# Side-chain edits in a minibinder against a metallo-beta-lactamase superfamily protein

The target was a metallo-beta-lactamase superfamily protein.

Target sequence: MSVEVRDVADGLWLWRQPHPAWTPDNDDWNPEVASFAVRSGGVEILLDPLAPHPRERAVWDRIDAVDHVVVMKPDHVRDVDLFVRWYDARAHGPLMFWPDDIPRTDLAPVRPGDVLPGGIVALDDGRNMLETPLYLPEQRALVFADGLTAPDGELRVWTTPFHETRVLPALTAMLGLPFEHVLVSHGEPVHTRADFEAALRRAPWGEVEGA

Starting minibinder: SRDDEEIAALARAIVNAALDDVGFEPGDEVIIQVEFKGRITPVKLRIRRSPSPEEREANANGLTPEVVPL

All structures and binding outcomes reported here were predicted by computation, and none came from an assay.

## Round 1: D20F/D21N/G23T

D20F/D21N/G23T was predicted to be neutral relative to the starting design. On the binder's first helix, F20 lay against target F162, as aspartate had. N21 stayed beside target R127 but lost the salt bridge to R166, suggesting that this charge pair was dispensable. Loop residue T23 only grazed target E209.

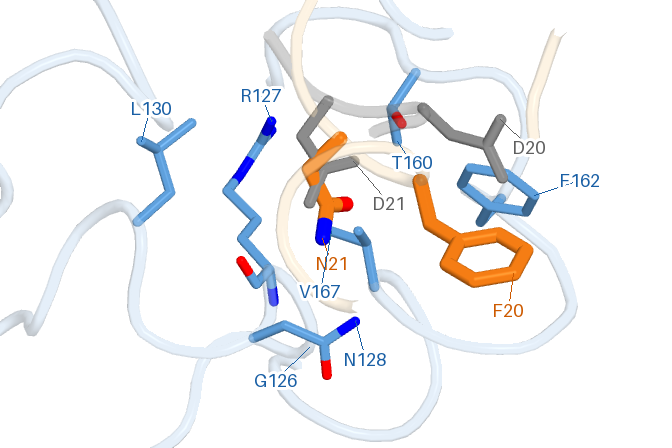
D21N and D20F near target R127, N128 and F162, with old side chains in gray, new ones in orange and target residues in blue. Here and below, any dashes link polar atoms that lie close in one sampled model; the text follows the consensus of the predictions, so the two can differ.

## Round 2: D20Y/E29L/I32W

D20Y/E29L/I32W scored below the starting design. The binder could not be placed reliably, so its new contacts were unknown. On its first strand, I32 had rested against target M96. Tryptophan may have been too bulky there, although no edit was isolated.

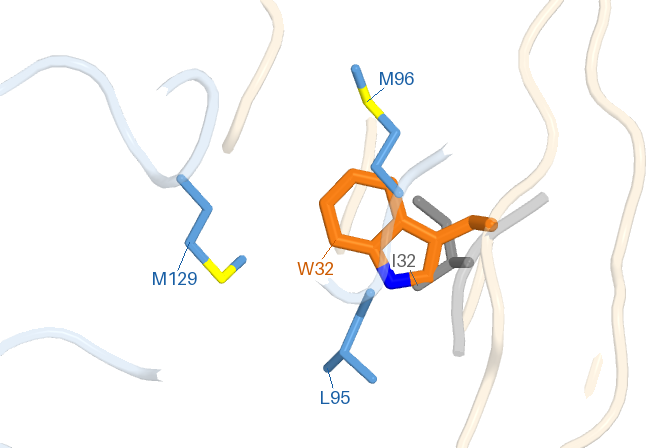
I32W beside target L95, M96 and M129.

## Round 3: A17R/N61D

Predicted affinity held steady with A17R/N61D. Helix position 17 kept its backbone hydrogen bond to target N128, an interaction that needs no particular side chain. Arginine added contact with that residue to no evident benefit, while binder loop position 61 remained unengaged.

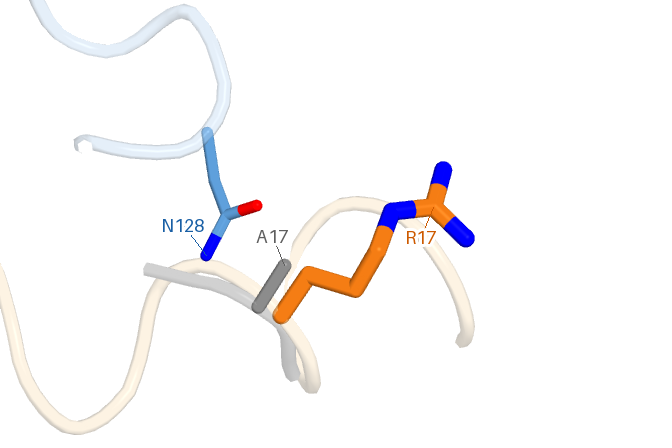
A17R next to target N128.

## Round 4: D20A/D21N

D20A/D21N scored about level with the starting design. Binder A20 still reached target F162, while N21 exchanged target R127 and R166 for L130. Neither acidic side chain therefore seemed essential in this pose.

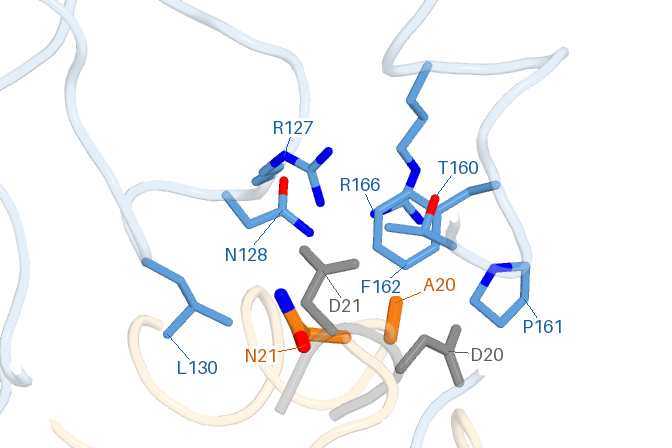
D21N and D20A with target R127, L130, F162 and R166.

## Round 5: A17R/N59D

A17R/N59D brought neither a predicted gain nor a loss. Binder R17 again preserved the backbone bond to target N128, which binder D21 now also touched. Loop position 59 formed no lasting target contact before or after.

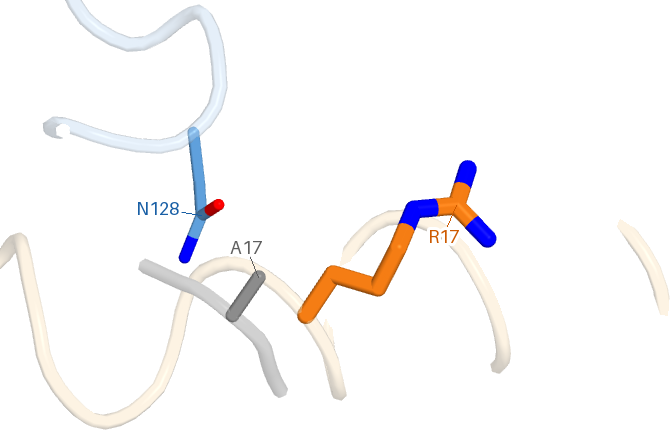
A17R alongside target N128.

## Round 6: D20P/Q33R

By the model, D20P/Q33R left the design about as likely to bind. On the first strand, R33 retained glutamine's backbone pairing with target L95 and its contact with F97. Binder P20 still met target F162, and the bridge from binder D21 to target R166 again disappeared without apparent cost.

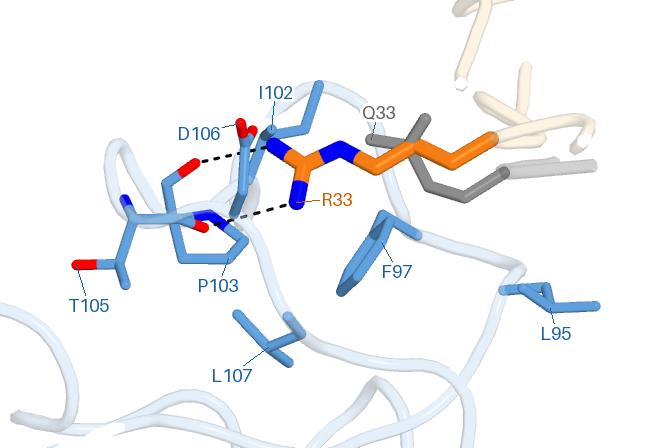
Q33R among target L95, F97, I102 and P103.

## Round 7: D20E/Q33L

D20E/Q33L was predicted to be neutral, leaving the starting sequence as the best design so far. Binder L33 kept glutamine's contacts and also leaned against target L95, whereas E20 loosened from target F162 and merely brushed R166. Small opposing effects may have cancelled.

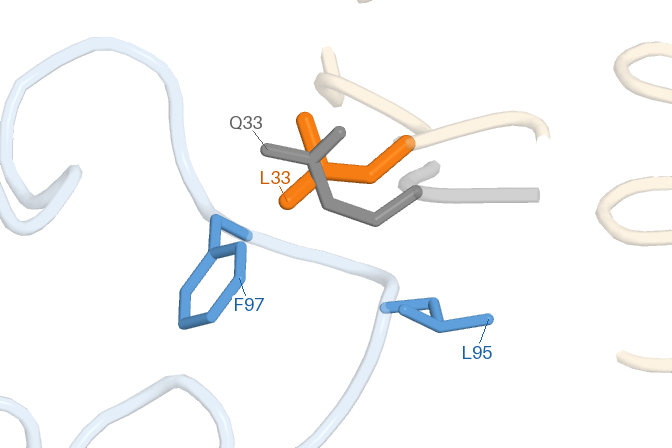
Q33L beside target L95 and F97.

## Round 8: D21Y/V22I

Predicted affinity decreased with D21Y/V22I. Binder D21 had engaged target R127 and R166, and V22 had nestled against target W98 and L130. Larger side chains might have crowded this end of the helix, but the modelled placement was too uncertain to tell.

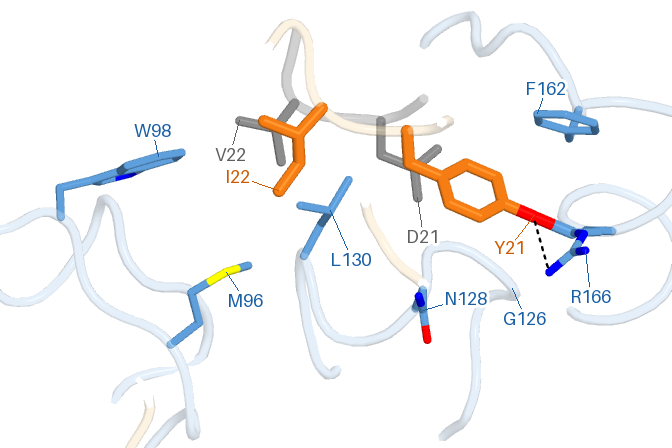
D21Y and V22I near target W98, L130, F162 and R166.

## Round 9: A17P/E35P

A17P/E35P produced a large predicted gain and was carried forward. Binder P17 kept the backbone bond to target N128 and also pressed against it. On the first strand, P35 traded a salt bridge with target R111 for nonpolar contact with L95.

The binder shifted, so that its D20 paired with target R166, its D21 with target R127, and its V22 left target W98 for P161. Proline restricts the backbone and may have favored this arrangement, but neither edit could be credited alone.

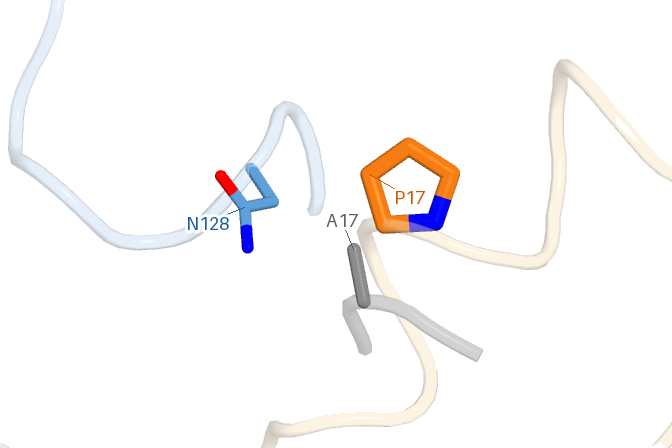
A17P next to target N128.

## Round 10: D20P/P35E

D20P/P35E scored far below the best design so far. Binder E35 returned from target L95 to R111, and P20 lost aspartate's contacts with target F162 and R166. D20P had been tolerated in round 6, so the likely causes were the reversion at 35, a new dependence on the acid at 20, or both.

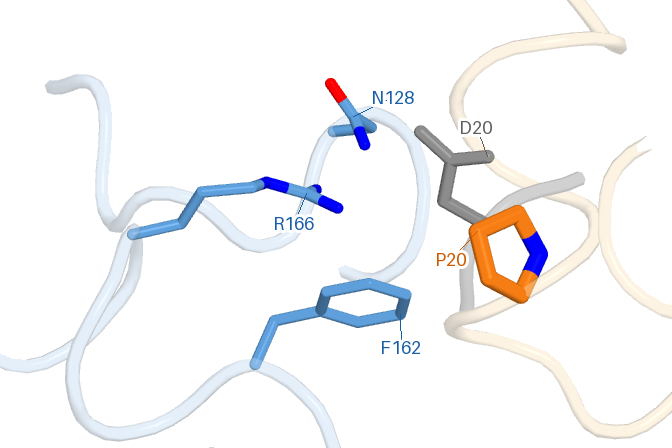
D20P with target N128, F162 and R166.

## Round 11: A18Y/D21A/Q33L

Predicted affinity increased with A18Y/D21A/Q33L, and all three edits were kept. Where helix residue A18 had reached only target L130, tyrosine spanned M96, M129 and L130 and hydrogen-bonded to the M129 backbone. Binder A21 gave up the bridge to target R127 and sat against N128 and F162. Binder L33 extended beyond target F97 to I102 and P103.

An aromatic ring tipped with a hydroxyl plausibly suited a nonpolar patch with accessible backbone, although its contribution was not isolated.

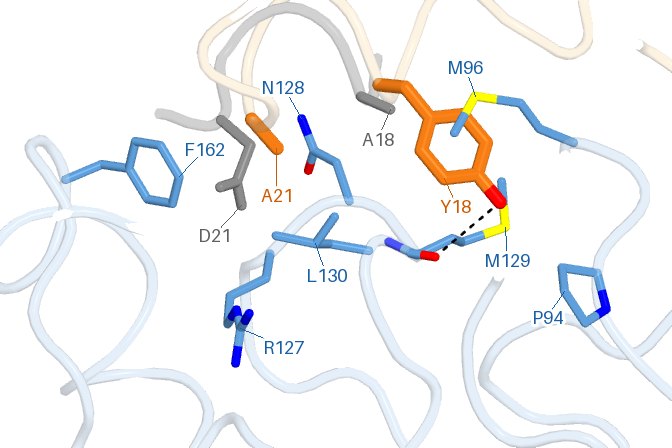
D21A and A18Y among target M96, N128, M129, L130 and F162.

## Round 12: N16R/N61L

N16R/N61L left predicted affinity essentially unchanged and was not retained. Neither binder position, 16 on the helix or 61 in a loop, engaged the target consistently with either side chain, which probably explained the indifference.

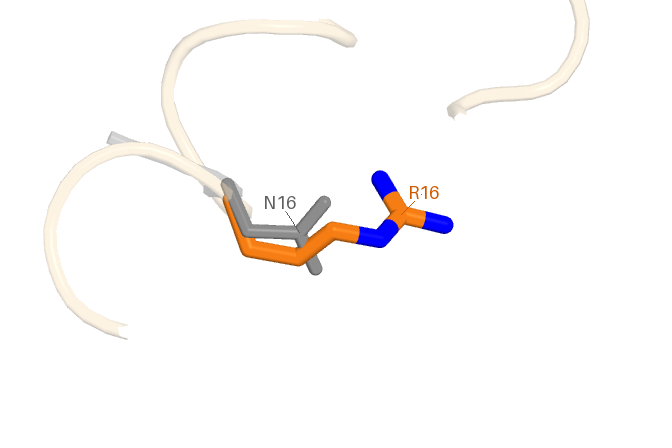
N16R, with no target residue near enough to be drawn.

## Round 13: Y18I/V30W

Y18I/V30W caused a large predicted loss. Binder I18 still touched target M96 and L130 but lost M129, including the hydrogen bond. On the first strand, W30 added target P74 and F97 to valine's partners, M96 and W98. Meanwhile, binder F24, L33 and I40 parted from target W98, I102 and D106, respectively. Either the missing tyrosine or displacement by tryptophan could have been responsible.

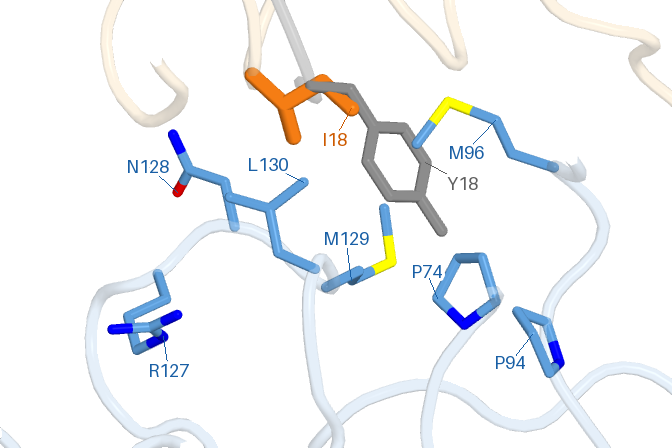
Y18I near target M96, N128, M129 and L130.

## Round 14: D20E/L70M

D20E/L70M was predicted to be beneficial and became the best design so far. Binder E20 kept the salt bridge to target R166 but lost a backbone hydrogen bond to it, and terminal position 70 remained without a stable partner. These contacts did not explain the gain. Glutamate's longer reach may have suited the shifted pose, since the edit had brought no evident advantage in round 7.

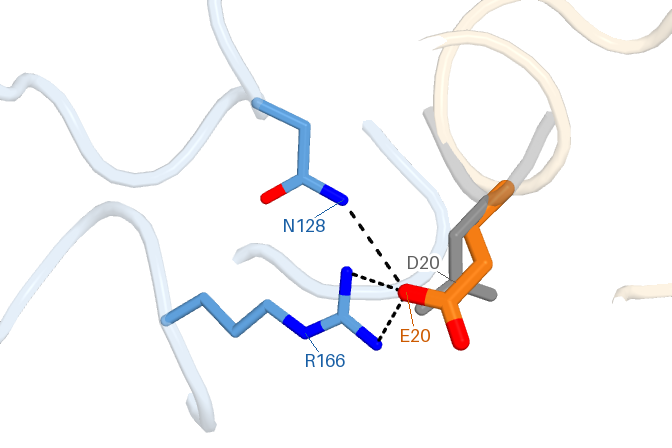
D20E beside target N128 and R166.

## Round 15: I14W/P17M/P35I

With I14W/P17M/P35I, the design was much less likely to bind, by the model. Helix position 14 left target L95 for R111 and M129. Binder M17 and I35 preserved the prolines' contacts, with I35 adding target P109, but binder I40 lost target D106. Excess bulk at 14 or the loss of proline rigidity may have accounted for the decline.

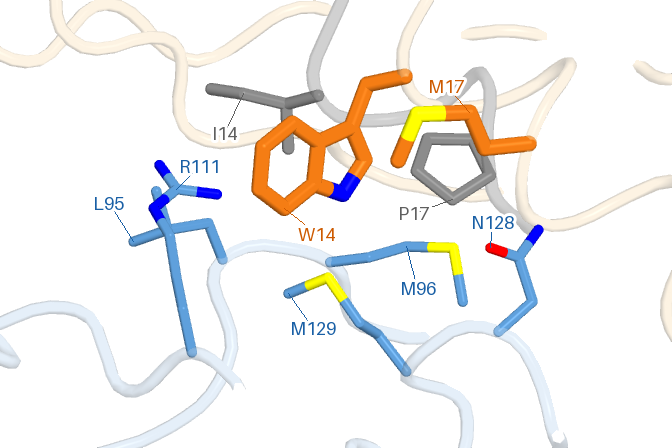
P17M and I14W with target L95, R111, N128 and M129.

## Round 16: I31M/L33T

I31M/L33T was predicted to be deleterious. On the first strand, M31 matched isoleucine's backbone pairing with target F97 and its contacts with P99 and I102. Binder T33 gained a hydrogen bond to the backbone of target L95 but no longer reached I102. The new bond perhaps failed to repay the lost nonpolar contact, although methionine's flexibility could also have mattered.

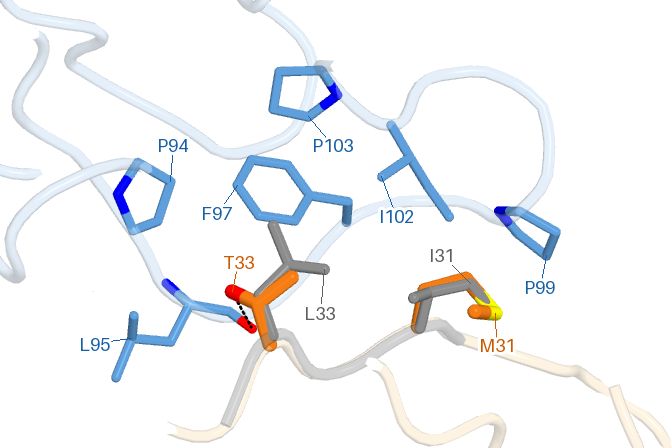
I31M and L33T near target L95, F97, P99 and I102.

## The final design and what the target wants

The best design overall came from round 14. It carried A17P/A18Y/D20E/D21A/Q33L/E35P/L70M and scored far above the start, with a confidently predicted interface.

Final sequence: SRDDEEIAALARAIVNPYLEAVGFEPGDEVIILVPFKGRITPVKLRIRRSPSPEEREANANGLTPEVVPM

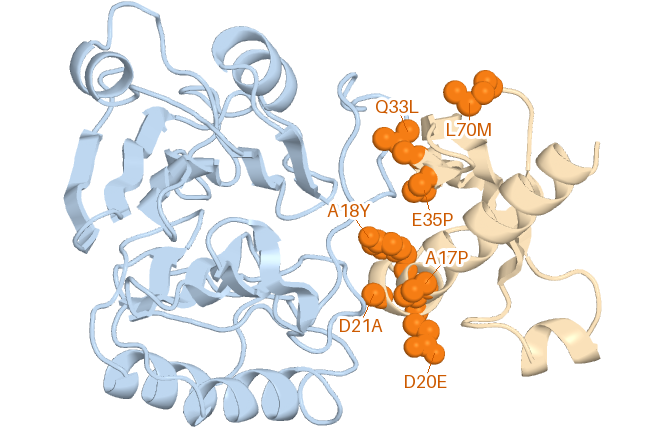
The final complex, with the target in pale blue, the binder in pale orange and side chains differing from the start as orange spheres.

The predictions favored a binder strand paired through its backbone at positions 31 and 33 with target F97 and L95. Its nonpolar V30, I31, I32, L33 and P35 covered the target loop from L95 to I102.

On the helix, they favored isoleucine at 14 against target L95, proline at 17 against N128, and tyrosine at 18 across M96, M129 and L130. Glutamate at 20 paired with target R166, and alanine sufficed at 21. Hydrophobic binder V22 and F24 flanked target W98. Because edits came in groups, these preferences describe combinations.

The predictions disfavored combinations that placed tryptophan at binder positions 14, 30 or 32, enlarged 21 and 22 together, replaced the prolines or Y18, or joined methionine at 31 with threonine at 33. Edits at the unengaged binder positions 16, 59 and 61 offered no predicted benefit.